Side-chain swaps in a nanobody against a ParE-like toxin

The starting design is a 123-residue nanobody (VHH) modelled against a bacterial ParE-like toxin domain-containing protein. Its CDR1 and CDR2 loops sit on the target's helices, while CDR3 spans those helices and a neighbouring strand.

Target sequence: MISRTTRTFWKHFDALPLVAQRQGIRAYALWRADPFHTSLHFKCVSDTHGVWSARIGLHWRALGTRDGDEVVWFWIGSHADYDRLL

Starting nanobody: EVQLVESGGGLVQAGGSLRLSCAASGFLVGSYLTGWYRQAPGKQRVVVASIDFLGNTKYSNSVKGRFTISRDNAKNTVYLQMNSLKPEDTAVYYCAKIYSFSLDSDDDPYVYWGQGTQVTVSS

Predicted complex (target, then binder):
């Protein structure tokens, strides 16, 4: 599965605490090896827009648009901010 | 507050060696894809080497086997060891913080650049 990122994703990533950045890096390494690893909870959260969510430890989430085998990650943030987006 | 400061450039004879250093501040080099780009006069800035947060390295075909990228996380510094230098390696070399997980799947990522250091290889 192919991964790309937007500039907006990195603005959100830069704003994370360092511990969250390291958790995000570990989650990416896992996702690259096995995108459907159960700890990631990688799933579609909007069929209409092709938006998929991944879990990054207890407190963080990432969002990407999926088209086939390609995911473009556009957002990362706290679980609380994630809930406000939905 | 991100800063990248390159050093180690200079004039060297063909076949010689140089070691470039990039002191980073405002981020941890071990948490991002980082690398070295170069720009020859009148040419586009192109990647020569990268190192990711897992320590995986990649090189352009033109430098593979001659250049080695490394980092020292304790000093928050990225290095480029350049051996067997050729006149065609003459360029300004830029340290880079690369906003991507992989250059394989993203051919035009956002990049934060250092100021650059001149490398001149004479015949």
């Amino acid at each position: 599965m192919i991964s790309r990122t937007t500039r907006t994703f990195w603005k959100h990533f830069d704003a994370l605490p360092l511990v969250a950045q390291r958790q995000g890096i570990r989650a990416y390494a896992l996702w690259r090896a096995d995108p459907f690893h159960t700890s990631l909870h990688f799933k579609c959260v909007s069929d209409t827009h092709g938006v998929w969510s991944a879990r990054i430890g207890l407190h963080w989430r990432a969002l990407g648009t999926r088209d086939g085998d390609e995911v473009v990650w556009f957002w990362i943030g706290s679980h609380a901010d994630y809930d406000r987006l939905l | 507050e991100v800063q990248l400061v390159e050093s180690g450039g200079g004039l060297v004879q063909a076949g010689g060696s140089l070691r470039l250093s990039c002191a980073a501040s405002g981020f941890l080099v071990g948490s991002y894809l980082t690398g070295w780009y170069r720009q020859a006069p009148g040419k586009q800035r192109v990647v020569v080497a990268s190192i990711d947060f897992l320590g995986n390295t990649k090189y352009s075909n033109s430098v593979k086997g001659r250049f080695t990228i490394s980092r020292d996380n304790a000093k928050n510094t990225v290095y480029l060891q350049m051996n067997s230098l050729k006149p065609e390696d003459t360029a300004v070399y830029y340290c880079a913080k690369i906003y991507s997980f992989s250059l394989d799947s993203d051919d035009d990522p956002y990049v934060y650049w250092g100021q650059g250091t001149q490398v001149t290889v004479s015949s």

Residues are numbered sequentially along each chain, not by an antibody scheme. In the binder, Y32 and Y99 lie against target W10, and both join K97 in polar contacts with target D14. Binder F101 nestles among aromatic target side chains, F53 and L54 cover target I25, Y28 and A29, and S105 and Y110 reach target S3 and R7, respectively.

All structures and binding effects here are computed predictions, so experiments might show something different. Each round makes a swap in the parent, meaning the best design so far.

1. What does Y110A do in CDR3, where the binder's tyrosine rests against target R7? Prediction: The swap is expected to help, and this variant becomes the parent. A110 hardly reaches R7, but binder Y99 now packs against target D14, and binder D106 hydrogen-bonds to target T5. Removing the ring may let the loop settle more comfortably.

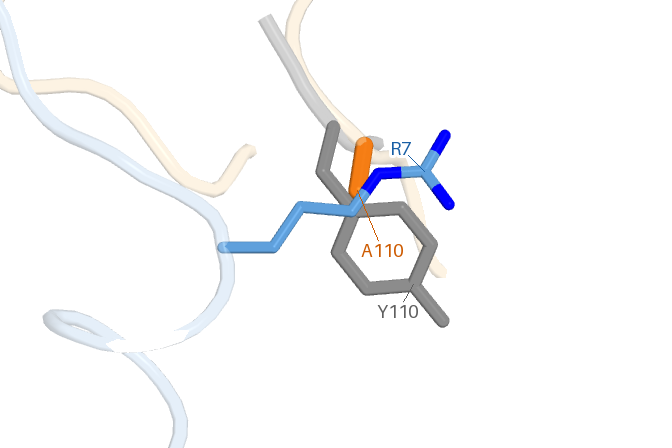
Y110A beside target R7, with the old side chain in gray, the new one in orange and the target in blue. Here and below, any dashes link polar atoms that lie close in one sampled model; the text follows the consensus of the predictions, so the two can differ.

2. The binder's F101, in CDR3, sits among target T5, F9, W10 and Y28. How does F101S fare? Prediction: Binding is predicted to weaken sharply, and the parent stays. No reliable bound arrangement emerges. A small, polar serine probably cannot fill the largely hydrophobic space that the ring occupies.

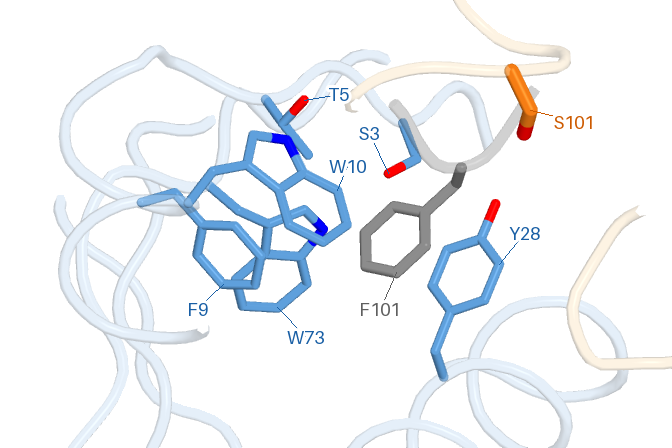
F101S laid onto the parent's pose, among target T5, F9, W10 and Y28.

3. In the parent, CDR3 residue S105 hydrogen-bonds through its backbone to target R4. What follows from S105D? Prediction: It is expected to hurt and is not kept. D105 retains that bond, touches target I2, hydrogen-bonds to the backbone of target S3 and forms a salt bridge with target R32. However, binder Y99 loses its hold on target D14, and binder D106 its bond to the T5 backbone. Those losses may outweigh the new charge pair.

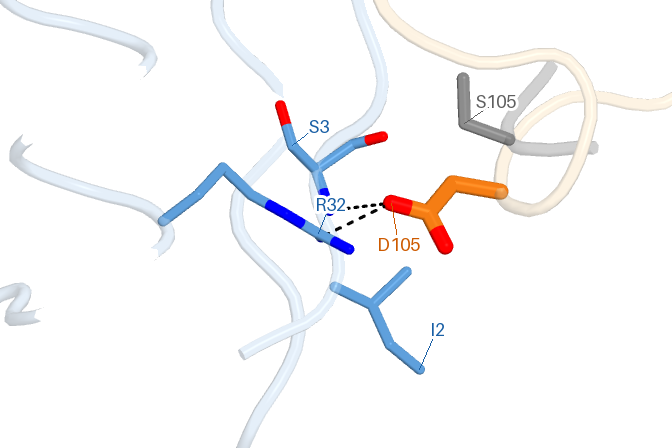
S105D with target I2, S3 and R32.

4. Binder Y99, in CDR3, packs against target W10 and D14, hydrogen-bonding to D14 and, through its own backbone, to W10. What is the effect of Y99V? Prediction: The swap is predicted to be very harmful, so tyrosine stays. The variant cannot be placed on the target with confidence. Valine is hydrophobic, but likely lacks the reach and the hydroxyl needed to engage both partners.

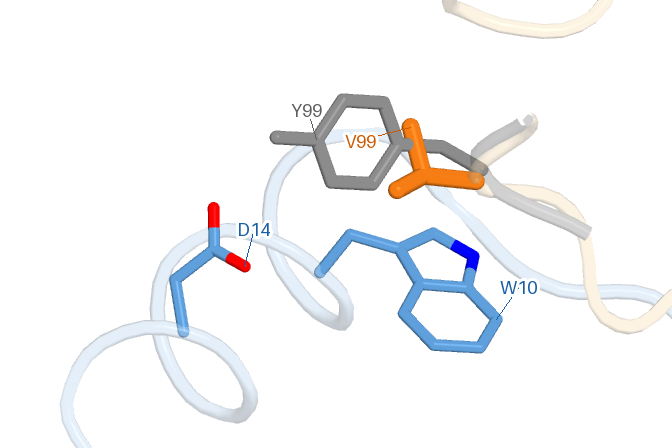
Y99V overlaid on the parent's pose, with target W10 and D14.

5. How does Y99R do, putting arginine where the same tyrosine meets target W10 and D14? Prediction: It is expected to hurt badly and is dropped. The modelled complex is uncertain. Although arginine can pair with aspartate, a positive charge seems no substitute for the fit of the tyrosine ring.

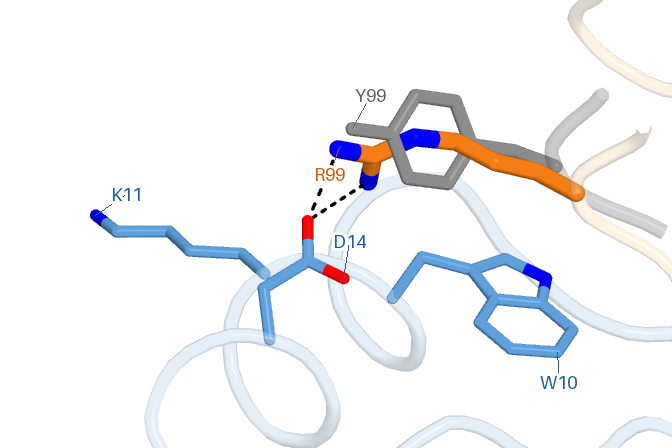
Y99R near target W10, K11 and D14.

6. Next along CDR3, binder S100 only grazes target T5 and W10. What happens with S100D? Prediction: Much weaker binding is predicted, and serine remains. There is no dependable pose, and the sparse contacts of serine do not explain the loss. Possibly a larger, charged group is hard to accommodate between binder Y99 and F101.

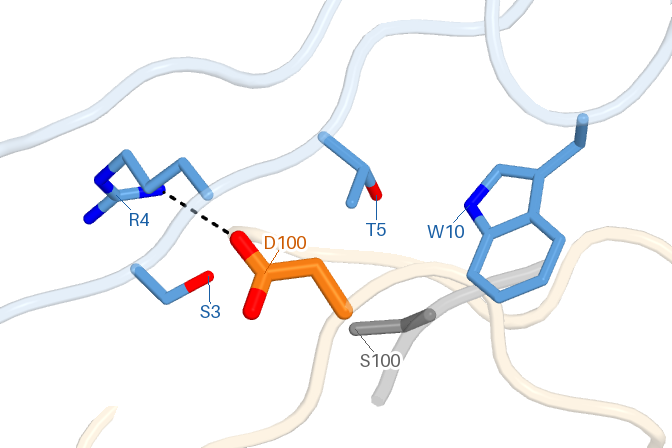
S100D with target S3, R4, T5 and W10.

7. In CDR1, binder S31 makes only faint contact with target F13, Q21 and I25. What does S31L bring? Prediction: The swap is predicted to strengthen binding and is carried forward alongside Y110A. L31 lies against target Q21 and R22, although binder S105 loses its bond to target R4, and binder D106 its bond to the T5 backbone. Leucine probably covers helix surface that serine cannot reach, since even polar residues offer carbon stretches for packing.

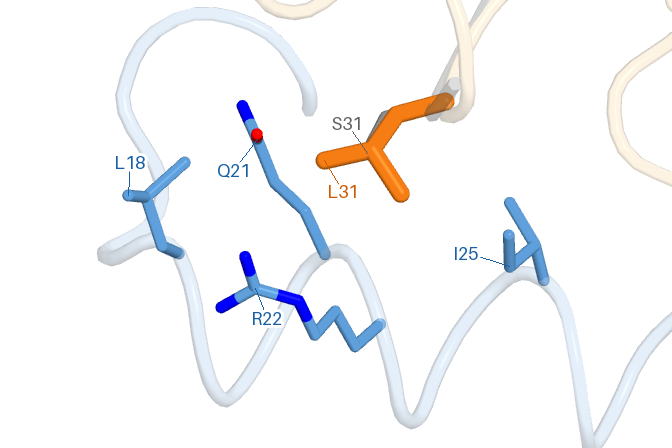
S31L among target L18, Q21, R22 and I25.

8. Binder S105 now hydrogen-bonds to the backbone of target S3. How does S105Q compare? Prediction: It is predicted to be harmless, with no clear gain, so the parent stands. Q105 keeps the S3 bond, leans on target I2 and bonds through its backbone to target R4. Extra contacts here seem to count for little, perhaps because ordering a flexible side chain has its own cost.

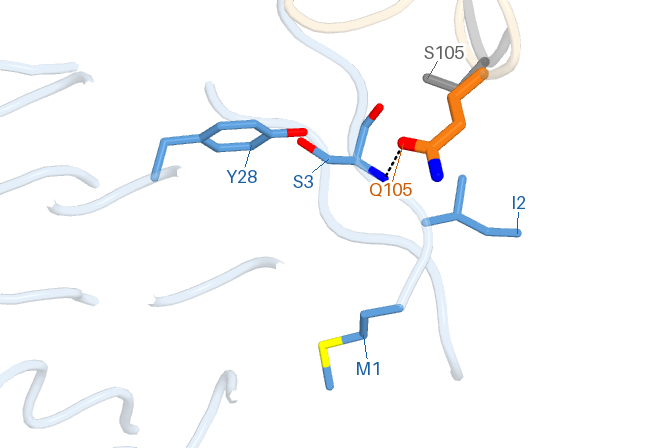
S105Q with target M1, I2, S3 and Y28.

9. Binder Y99 still rests on target W10 and hydrogen-bonds to it and to target D14. What comes of Y99D? Prediction: This swap is predicted to weaken binding greatly and is set aside. No trustworthy pose results. Aspartate removes the ring and would bring a negative charge near D14, which likely compounds the loss.

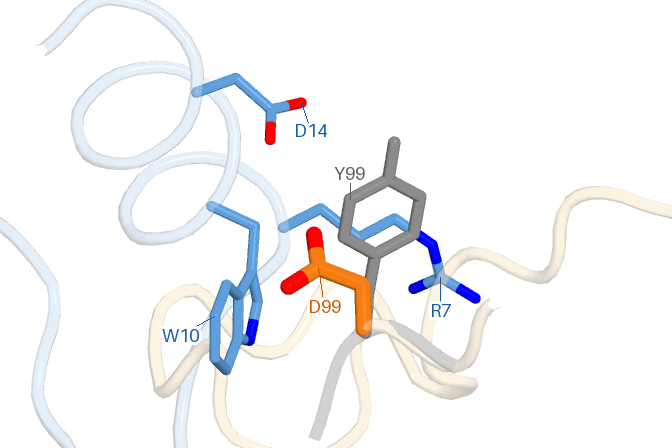
Y99D laid onto the parent's pose, near target R7, W10 and D14.

10. The binder's Y32, in CDR1, lies against target W10 and F13 and hydrogen-bonds to target D14 and Q21. What does Y32N change? Prediction: It is expected to hurt severely, and Y32 is retained. Where the variant would sit is unclear. Asparagine can form hydrogen bonds, but is probably too short to reach the same partners and too small to replace the aromatic packing.

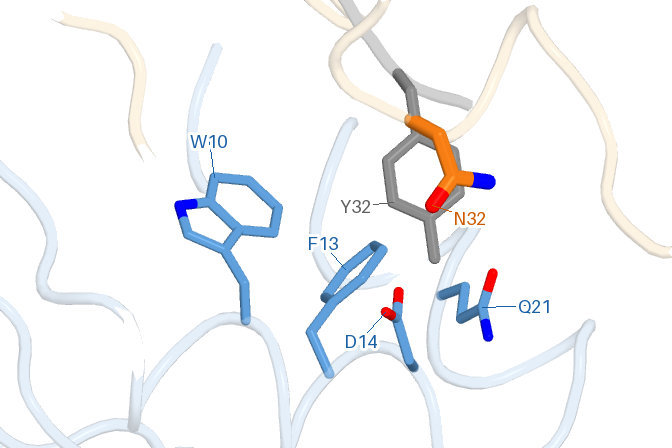
Y32N with target W10, F13, D14 and Q21.

11. What about Y99K, which places lysine at the binder's CDR3 contact with target W10 and D14? Prediction: The swap is predicted to be highly harmful, leaving the parent in place. Again no convincing complex forms in the model. Together with Y99R, this suggests that a charge complementary to D14 cannot make up for losing tyrosine.

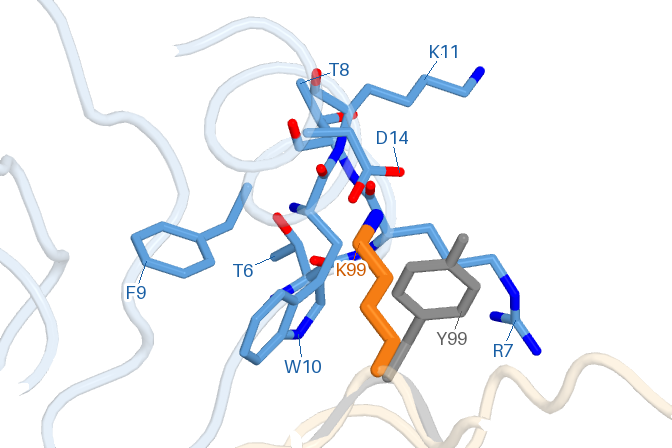
Y99K overlaid on the parent's pose, with target residues including R7, W10, K11 and D14.

12. In the current parent, CDR3 residue D106 just brushes target T5. How does D106T turn out? Prediction: Binding is expected to stay about the same, and the swap is not adopted. T106 gains a hydrogen bond to target R4, while binder S105 loses its bond to the backbone of target S3. This looks like an even trade along the strand.

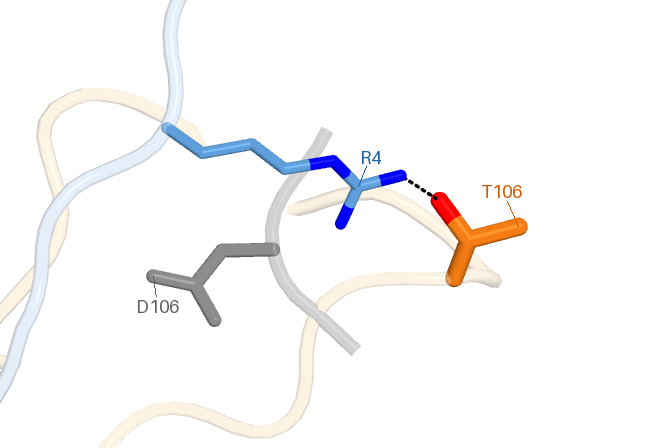
D106T beside target R4, with the parent laid onto the variant's pose.

13. F101Y adds a hydroxyl to the binder ring that sits among target T5, F9, W10 and Y28. What is the result? Prediction: It is predicted to weaken binding drastically, so phenylalanine stays. The pose is too uncertain to read contacts from. A plausible reason is that the hydroxyl crowds this hydrophobic pocket or is buried there without a partner.

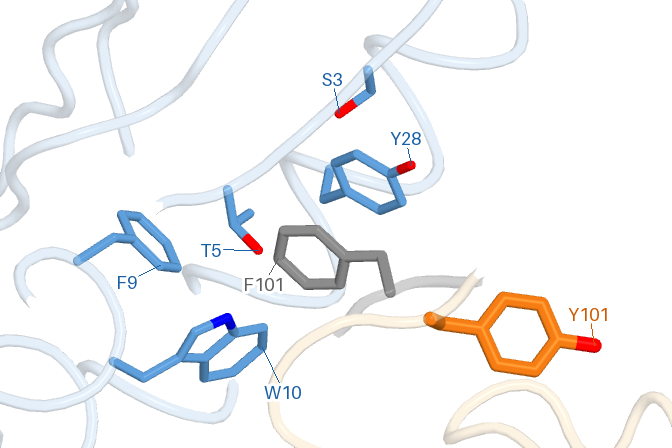
F101Y laid onto the parent's pose, among target S3, T5, F9, W10 and Y28.

14. F101W sets a double ring against those same target residues, T5, F9, W10 and Y28. How does it fare? Prediction: The swap is predicted to be roughly neutral, and the parent is unchanged. W101 keeps these contacts and also reaches target I25, while binder D106 regains its bond to the T5 backbone. The pocket apparently accepts a broader, mostly nonpolar ring, so tyrosine's trouble is unlikely to be bulk alone.

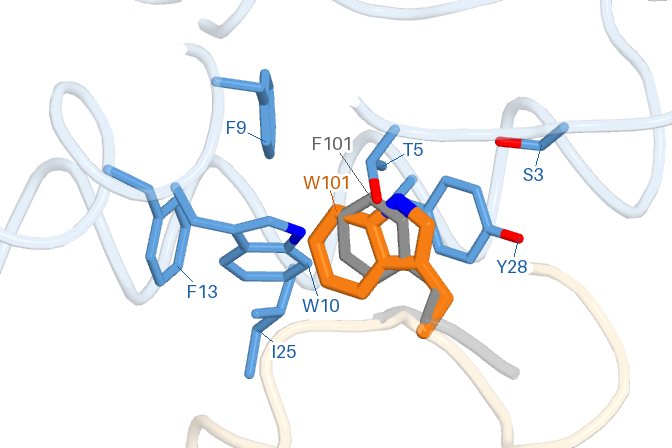
F101W among target T5, F9, W10, F13, I25 and Y28.

15. In CDR2, binder F53 rests on target I25 and Y28. What does F53Y do? Prediction: It is expected to help, and the variant becomes the parent. Y53 keeps both contacts and extends to target A29, which binder L54 no longer covers. Binder D106 gains a bond to the target's backbone at T5, and binder S105 loses its bond at S3. The ring may lie better along the helix, though no hydrogen bond from the new hydroxyl appears to explain the gain.

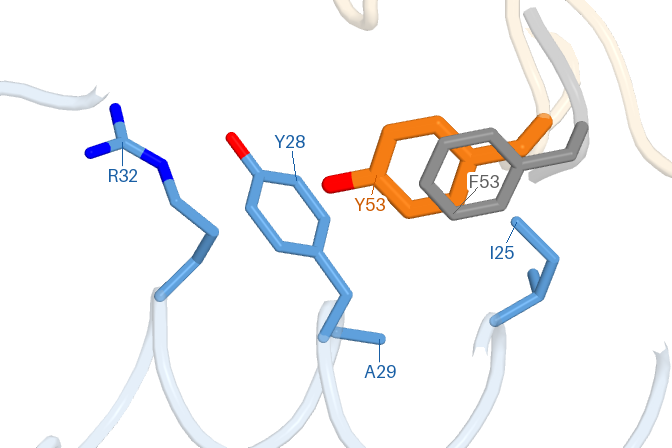
F53Y with target I25, Y28, A29 and R32.

16. Binder Y32 still packs against target W10 and F13 and bonds to target D14 and Q21. What follows from Y32T? Prediction: A large loss of binding is expected, and the swap is discarded. The variant has no well-defined placement. Like asparagine, threonine probably falls short of supplying both the packing and the distant polar contacts.

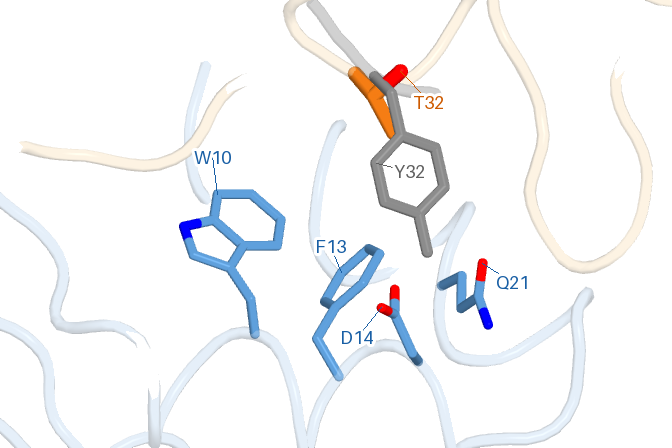
Y32T with target W10, F13, D14 and Q21.

The best design of the series is S31L/F53Y/Y110A. It is predicted to bind far more strongly than the start, and its interface is modelled with confidence.

Final nanobody: EVQLVESGGGLVQAGGSLRLSCAASGFLVGLYLTGWYRQAPGKQRVVVASIDYLGNTKYSNSVKGRFTISRDNAKNTVYLQMNSLKPEDTAVYYCAKIYSFSLDSDDDPAVYWGQGTQVTVSS

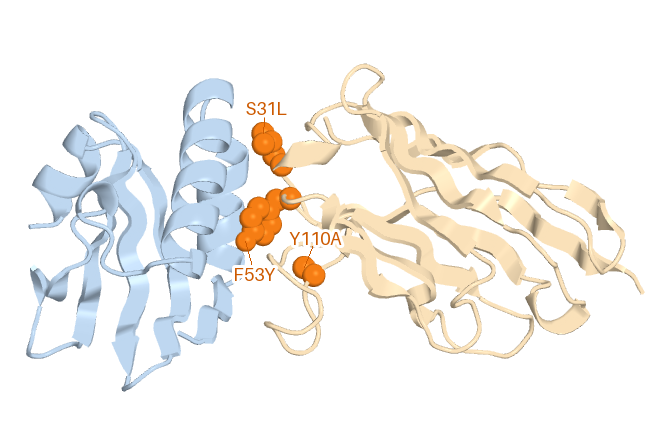
The whole final complex, with the target in pale blue, the binder in pale orange and the side chains of S31L/F53Y/Y110A as orange spheres.

Against this target, the predictions favor an aromatic core around target W10, with polar partners for target D14. Binder positions 32 and 99 call for tyrosine, which both packs and hydrogen-bonds, while K97, never varied here, supplies a salt bridge to D14. Position 101 needs a large, mostly nonpolar ring, either phenylalanine or tryptophan. Around that core, the predictions favor leucine at 31 against target Q21, R22 and I25, tyrosine at 53 against target I25, Y28 and A29, and alanine over tyrosine at 110.

They argue against short polar residues at binder position 32, valine or charged residues at 99, aspartate at 100 or 105, and serine or tyrosine at 101. Near the target's strand, glutamine at 105 and threonine at 106 are tolerated without clear benefit, and new contacts there seem not to be worth loosening the core.